Biochemist: The target is a virulence factor domain-containing protein from an Actinomycetes bacterium: MIRWRDIPAQVIARRGRDTARRLMPESFQEAIDAAAMVAGLTGSDEYAASFRTERRPCGEDLEAEAEAAYQRLLAEWTPEVLRAAVRSGGLREGGAG

The starting nanobody, numbered sequentially, is: QVQLVETGGGLVQAGGSLRLSCATSGFTVSKNVVGWYRQAPGKERELVASIFSSGRINYADSVKGRFTISRDNAKNTISLEMNSLKPDDTAVYYCNIVDRFTGYQLNWGQGTQVTVSS

Predicted starting complex, target first:
Amino acid sequence: MIRWRDIPAQVIARRGRDTARRLMPESFQEAIDAAAMVAGLTGSDEYAASFRTERRPCGEDLEAEAEAAYQRLLAEWTPEVLRAAVRSGGLREGGAG
Amino acid sequence: QVQLVETGGGLVQAGGSLRLSCATSGFTVSKNVVGWYRQAPGKERELVASIFSSGRINYADSVKGRFTISRDNAKNTISLEMNSLKPDDTAVYYCNIVDRFTGYQLNWGQGTQVTVSS
């Protein structure tokens, strides 16, 4: 997964040269942009520097794995969770699972 | 191939105006974070202006009110209109883009020299 600070941006499932990719909806990108403003990271290089890649093992069906992770992130990152992260400059508040 | 090429730099007298243009190929500027940076000799590179994916625009305090960043989605170009230029604006100006479609990598242009004489 690629995230900006804590906000999810993309899901990537990969095995060798094969990849499956899901971009989070535009509302996530809008949240990332707004969070960058709150954090004062308004330059494109500062913005780019806050992306992180998080890796974990996945099964063999890359499209299914990417879709499942995408749907879990959508369920976890409700509009209210996104707005709270925007207020914190891209950081997950509360830590509640 | 992905490429950013700046044009429009040159020598201008203080109080003058210049318009920089950044031609992009292999990107879609309308959905990516784009910016203009500058670097004077012996100084760190600094932000001049940026446009985020949502269209939000940011300016460095030192240029606010004098410079205007814009993008033309149809032509895939990024522009910087510079008015009321000062000698302190002398620098190499770079455009850049953070491409969300290739994993948010930062891509830089080659730079164009702007020299403001007093």

All structures and binding effects here come from computation rather than measurement.

Is combining Ser53→Ala, Arg56→Phe, Phe101→Tyr and Tyr104→Glu expected to favour binding? The original residues touch, respectively, the target's Gln29 and Asp33; Met37; Leu23; and Ala9, Gln10, Gln29 and Phe51.

Structural biologist: It is predicted to disfavour binding. The pose shifts, and although Phe56 gains target Asp33 and Ala34, Glu104 makes no lasting contact. Losing that aromatic ring may be the cost.

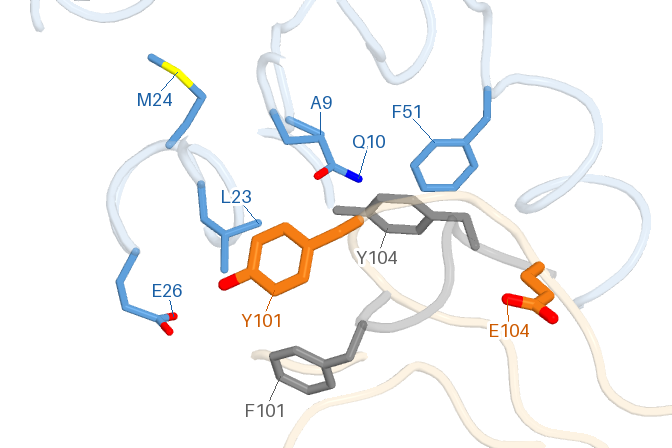
Phe101→Tyr and Tyr104→Glu near target Gln10, Leu23 and Phe51, with old side chains gray (overlaid on the new pose), new ones orange and target residues blue. These views use one predicted model apiece and draw its polar contacts as dashes; a bond that most other predictions lack is treated as absent in the text.

Biochemist: In CDR2, Asn58 lies against target Met37 and Thr42; in CDR3, Arg100 contacts Gln10 and Gln29 and salt-bridges Glu26. Is Asn58→Phe with Arg100→Gly worth synthesizing for tighter predicted binding?

Structural biologist: No, it is expected to bind worse. Phe58 keeps the same neighbours, but in a shifted pose Gly100 makes only a backbone hydrogen bond to target Tyr47. The missing salt bridge probably matters.

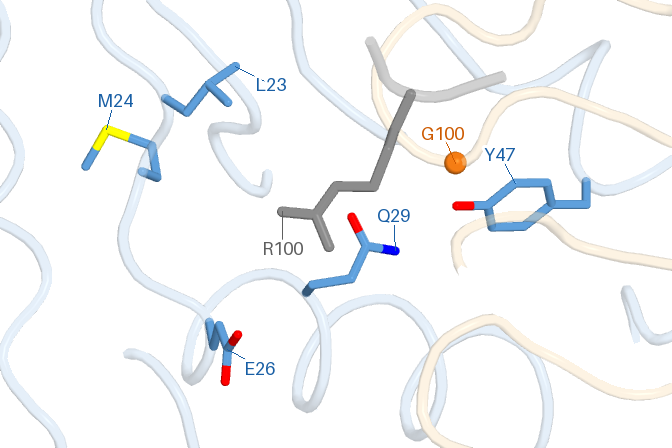
Arg100→Gly with target Glu26, Gln29 and Tyr47.

Biochemist: Take Val33→Met, Asn96→Phe, Arg100→Gln and Gly103→Ser. Val33 rests on target Ser44 and Tyr47, Asn96 hydrogen-bonds Ser44, Arg100 pairs with Glu26, and Gly103 grazes Gln10. Is it modelled as stronger or weaker than the parent?

Structural biologist: Weaker, by prediction, with no reliable pose. Losing both a charge pair and a hydrogen bond could explain it.

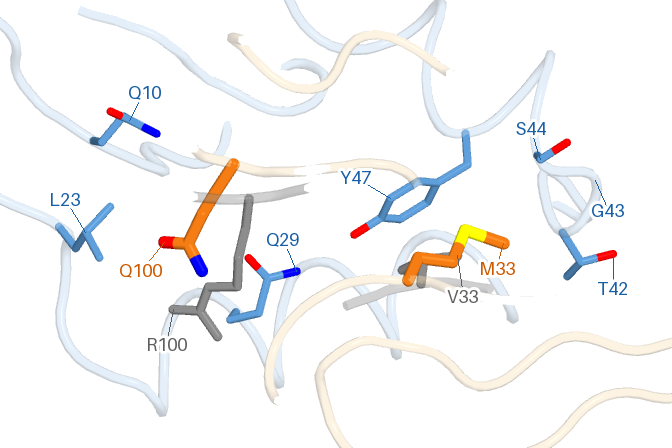
Arg100→Gln and Val33→Met near target Gln29, Ser44 and Tyr47.

Biochemist: Might a candidate with Ser54→Ala, Arg56→Phe, Val98→Leu and Leu106→Lys be expected to bind more poorly? Ser54 hydrogen-bonds target Asp33, Arg56 touches Met37, Val98 covers Ser44, Tyr47 and Ala48, and Leu106 meets Asp45.

Structural biologist: Yes, far poorer binding is expected, and the placement is uncertain. Alanine lacks serine's hydroxyl, and leucine may crowd the target helix.

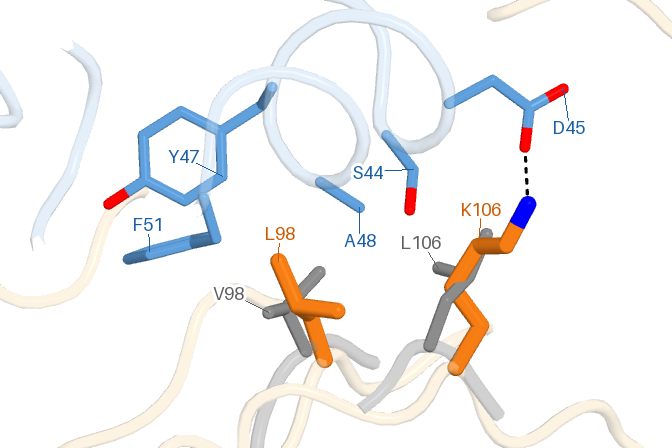
Val98→Leu and Leu106→Lys near target Asp45, Tyr47 and Ala48.

Biochemist: Would Phe52→His with Phe101→Tyr outcompete the parent? Phe52 sits among target Asp33, Ala36, Met37, Thr42 and Tyr47, and Phe101 against Leu23.

Structural biologist: Plausibly yes, the predictions say, so it becomes the parent. The pose shifts: His52 keeps Asp33 and Thr42, while Tyr101 adds target Gln29 and a backbone hydrogen bond to Gln10. More polar rings may suit these partly polar patches, though neither substitution is isolated.

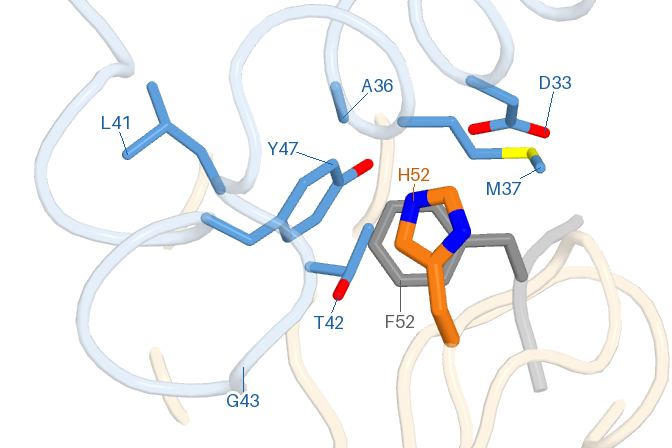
Phe52→His with target Asp33, Met37 and Thr42.

Biochemist: How do His52→Phe, Ile57→Thr, Thr102→Ser and Gln105→Ile affect the computed favourability of binding? His52 touches target Asp33 and Thr42, Ile57 nothing consistently, and Thr102 brushes Ile2, Gln10 and Phe51. Gln105 hydrogen-bonds Asp45 and meets Ala48.

Structural biologist: It drops sharply in the model. Phe52 regains its broad packing, but Ile105 keeps only Ala48. The contacts don't readily explain so large a fall.

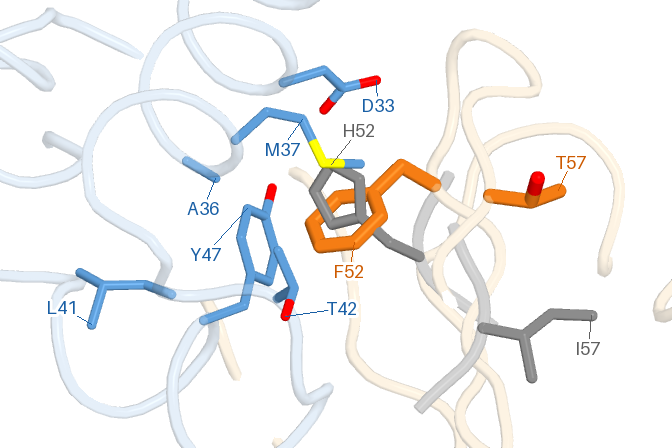
His52→Phe and Ile57→Thr near target Asp33, Met37 and Tyr47.

Biochemist: Ser54 now rests on target Met37, and Arg100 engages Glu26 and Gln29. Is Ser54→Phe with Arg100→Leu expected to favour binding?

Structural biologist: It strongly disfavours predicted binding, leaving no trustworthy pose. Leucine cannot pair with glutamate, and phenylalanine may be too large for its site.

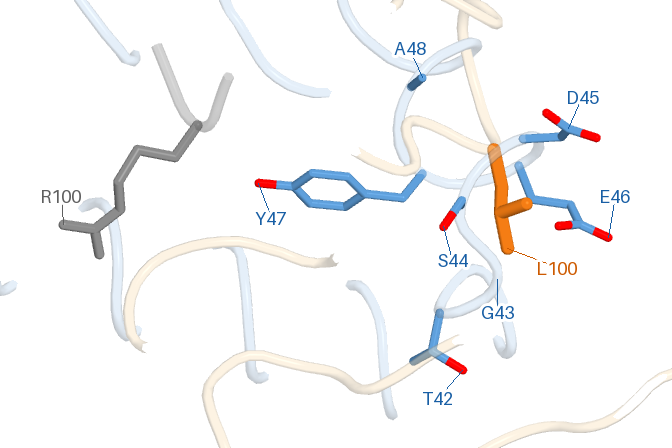
Arg100→Leu overlaid on the parent's pose, with target Ser44, Asp45 and Tyr47.

Biochemist: Is a candidate with Ser53→His, Asp99→Tyr, Arg100→Tyr and Gly103→Ala worth making? Ser53 hydrogen-bonds target Asp33, Arg100 holds Glu26 and Gln29, and Asp99 and Gly103 skim Phe51.

Structural biologist: No, it is predicted to bind far worse and has no dependable placement. Three new rings replace polar side chains, probably disrupting the bonds to both target acids.

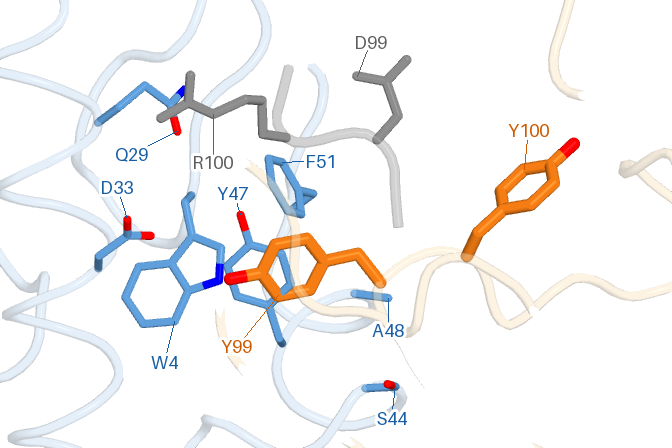
Arg100→Tyr and Asp99→Tyr overlaid on the parent's pose, near target Gln29, Tyr47 and Phe51.

Biochemist: In CDR1, Val33 contacts target Ser44 and Tyr47; in CDR3, Tyr101 contacts Gln10, Leu23 and Gln29. Is Val33→Pro with Tyr101→Asn modelled as stronger or weaker?

Structural biologist: Much weaker in the prediction, with the pose unresolved. Proline may distort the backbone, and asparagine offers Leu23 little hydrophobic surface.

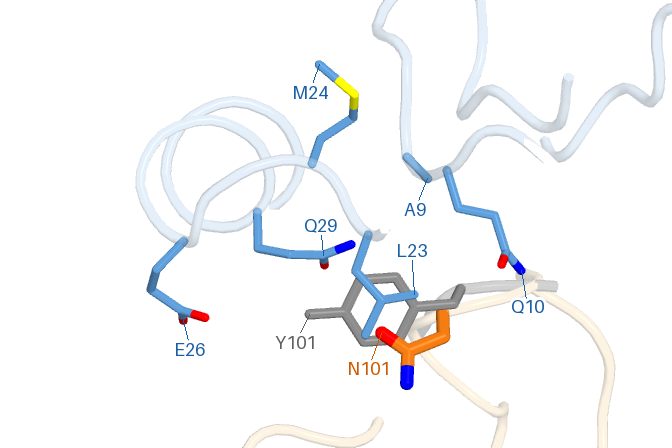
Tyr101→Asn overlaid on the parent's pose, near target Gln10, Leu23 and Gln29.

Biochemist: Might Gly103→Arg with Gln105→Glu be predicted to bind more poorly? Gly103 just reaches target Ala48 and Phe51, and Gln105 hydrogen-bonds Asp45.

Structural biologist: Yes, much poorer binding is expected, and no convincing pose emerges. Glutamate could repel Asp45, and the loop may need glycine's flexibility.

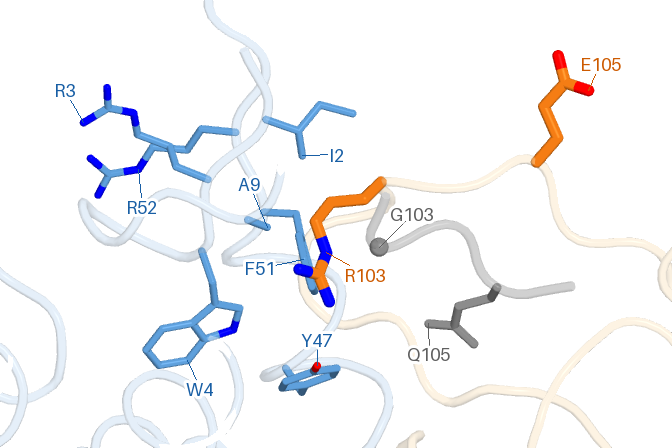
Gly103→Arg and Gln105→Glu overlaid on the parent's pose, near target Tyr47, Phe51 and Arg52.

Biochemist: Would Ser50→Arg with Tyr101→Phe outcompete the parent? Ser50 lightly touches target Thr42, Gly43 and Ser44, while Tyr101 lies on Leu23 and Gln29.

Structural biologist: No, it is predicted to lose badly, without a settled pose. Phe101 is compatible with docking in the starting design, so I suspect arginine crowds the target loop.

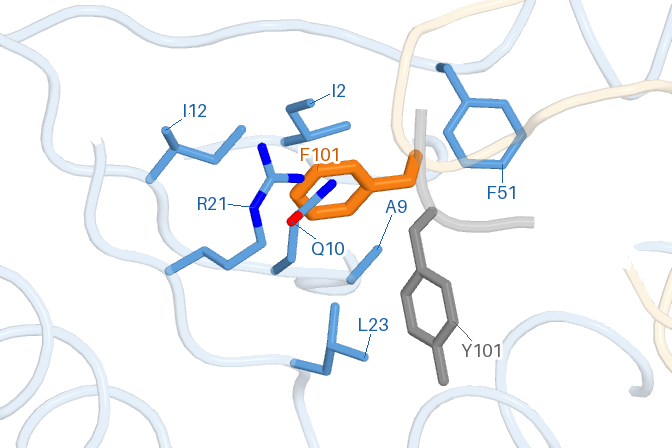
Tyr101→Phe overlaid on the parent's pose, near target Gln10, Arg21 and Leu23.

Biochemist: How do Ser53→Glu, Ser54→Thr, Tyr101→Leu and Thr102→Asp affect favourability? The serines meet target Asp33 and Met37 respectively, Tyr101 covers Leu23, and Thr102 grazes Phe51.

Structural biologist: Computed favourability falls steeply, and the pose is unreliable. Glu53 would put like charges together at Asp33, and position 101 loses its ring; either could contribute.

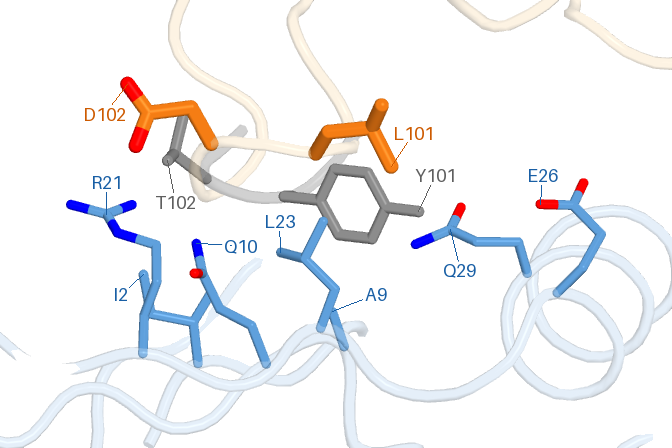
Tyr101→Leu and Thr102→Asp overlaid on the parent's pose, near target Gln10, Leu23 and Glu26.

Biochemist: Are Val34→Leu, Arg56→Phe, Tyr101→Phe and Gln105→Gly predicted to favour binding? Val34 brushes target Ser44, Arg56 touches Thr42, Tyr101 meets Gln10, Leu23 and Gln29, and Gln105 meets Asp45 and Ala48.

Structural biologist: They heavily disfavour it in the model. The pose shifts and Phe56 adds target Met37, but Phe101 keeps only Leu23 and Gly105 loses contact. The weakened CDR3 grip probably outweighs the gain.

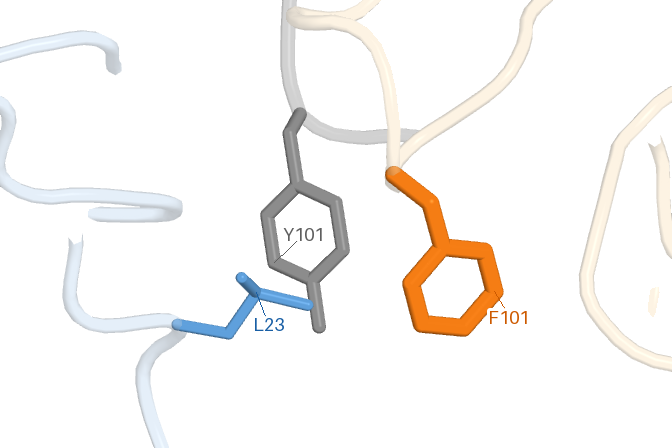
Tyr101→Phe beside target Leu23, with the parent overlaid on the new pose.

Biochemist: Is Val34→Ala with Arg56→Phe, Thr102→Ser and Gln105→Phe worth synthesizing? Again, Val34 and Thr102 make only glancing contacts, Arg56 touches target Thr42, and Gln105 meets Asp45 and Ala48.

Structural biologist: Yes, likely worth it: predicted binding improves, making this the parent. Phe56 covers target Met37 and Thr42, and Phe105 trades the Asp45 hydrogen bond for packing on Ser44 and Ala48. Ala34 makes no lasting contact, and Ser102 still only grazes. Rings may cover these surfaces well, but Phe56 also appears in losing candidates, so it is not sufficient.

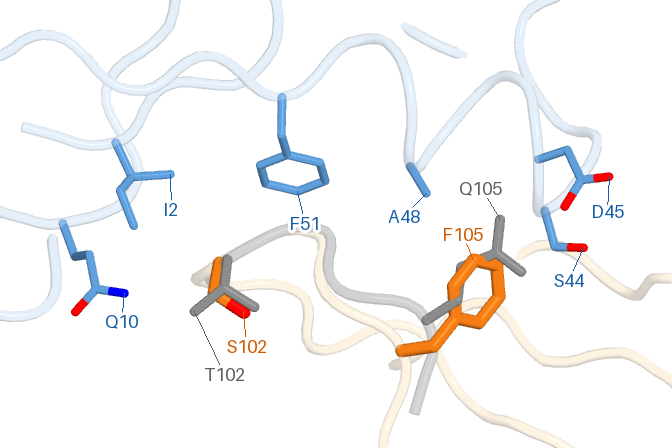
Gln105→Phe and Thr102→Ser near target Ser44, Ala48 and Phe51.

Biochemist: Arg100 still salt-bridges target Glu26, and Gly103 skims Ala48 and Phe51. Is Arg100→Glu with Gly103→Tyr expected to be stronger or weaker?

Structural biologist: Far weaker, as modelled, with no credible pose. Charge reversal probably turns attraction to Glu26 into repulsion, and tyrosine may strain the loop.

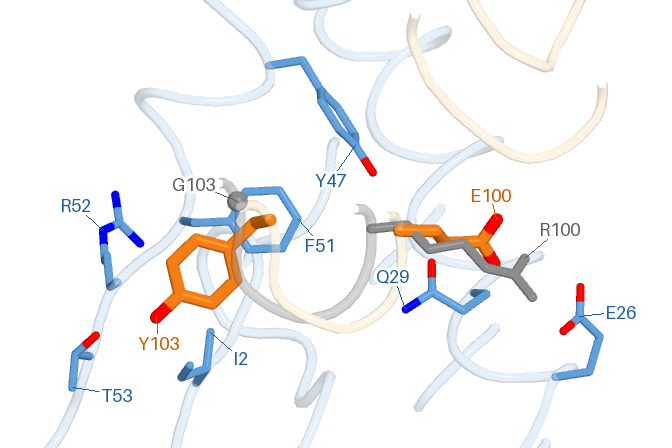
Gly103→Tyr and Arg100→Glu overlaid on the parent's pose, near target Glu26, Gln29 and Phe51.

Biochemist: Might Phe56→Tyr with Ile57→Thr be expected to bind more poorly? Phe56 lies on target Met37 and Thr42, while Ile57 has no regular partner.

Structural biologist: No, it is predicted to bind better, and it becomes the parent. Tyr56 keeps both contacts, Thr57 makes no steady ones, and binder Ser50 picks up target Gly43. Added polarity may suit this edge, but the contacts explain little.

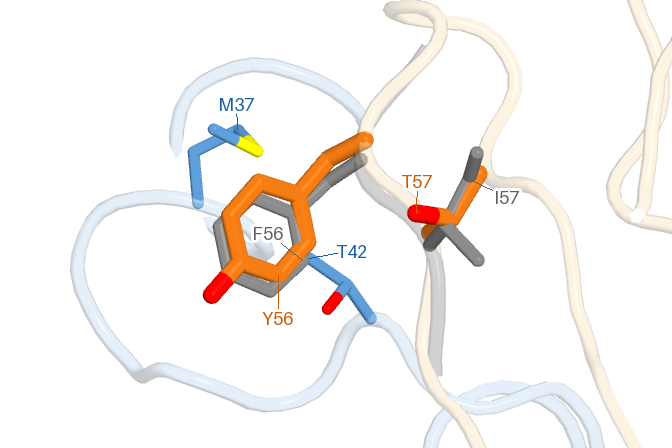
Phe56→Tyr and Ile57→Thr near target Met37 and Thr42.

Biochemist: Would Val33→Arg, Arg100→Tyr, Tyr101→His and Gly103→Lys outcompete the parent? The current residues touch, respectively, target Ser44 and Tyr47; Glu26 and Gln29; Gln10, Leu23 and Gln29; and, faintly, Ala48 and Phe51.

Structural biologist: No, it is predicted to lose by a wide margin, with its placement uncertain. The salt bridge goes, and long charged side chains probably fit poorly where small ones sit.

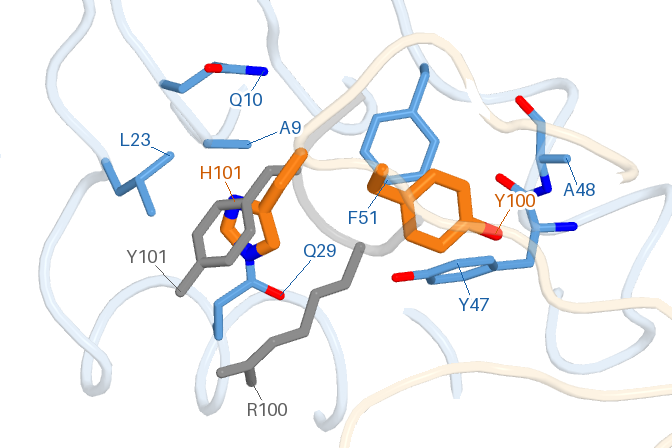
Arg100→Tyr and Tyr101→His overlaid on the parent's pose, near target Gln10, Leu23 and Gln29.

Biochemist: Which design is best overall?

Structural biologist: The current parent, carrying Val34→Ala, Phe52→His, Arg56→Tyr, Ile57→Thr, Phe101→Tyr, Thr102→Ser and Gln105→Phe. It has a confidently modelled interface and far better predicted binding than the start: QVQLVETGGGLVQAGGSLRLSCATSGFTVSKNVAGWYRQAPGKERELVASIHSSGYTNYADSVKGRFTISRDNAKNTISLEMNSLKPDDTAVYYCNIVDRYSGYFLNWGQGTQVTVSS

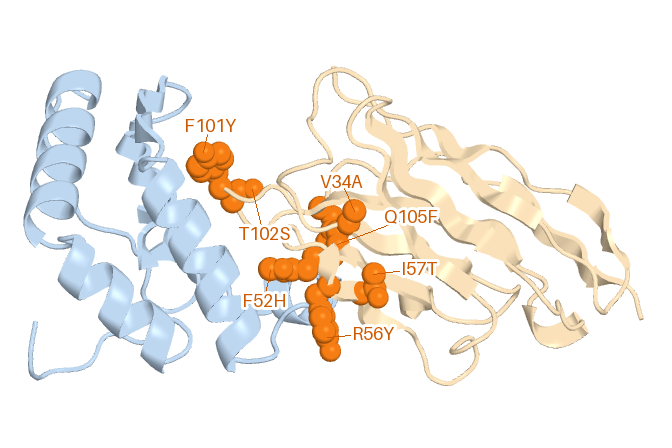
The final complex, with the target pale blue, the binder pale orange and changed side chains as orange spheres.

Biochemist: What does this target want from a binder?

Structural biologist: In CDR3, the predictions favour positively charged Arg100 against target Glu26, Tyr101 over Leu23 and Gln29, and Phe105 on Ala48. In CDR2, they favour His52 and hydrogen-bonding Ser53 beside target Asp33, with small Ser54 and aromatic Tyr56 on Met37. Compact Val33 and Val98 pack against target Tyr47, while the binder's framework Tyr37 hydrogen-bonds Ser44 and Asp45.

They disfavour replacing Arg100, Tyr101 or Gly103, adding bulk at binder positions 33, 50, 53 or 54, and placing acids opposite target Glu26, Asp33 or Asp45. Every candidate combines substitutions, so each single-position preference remains an inference.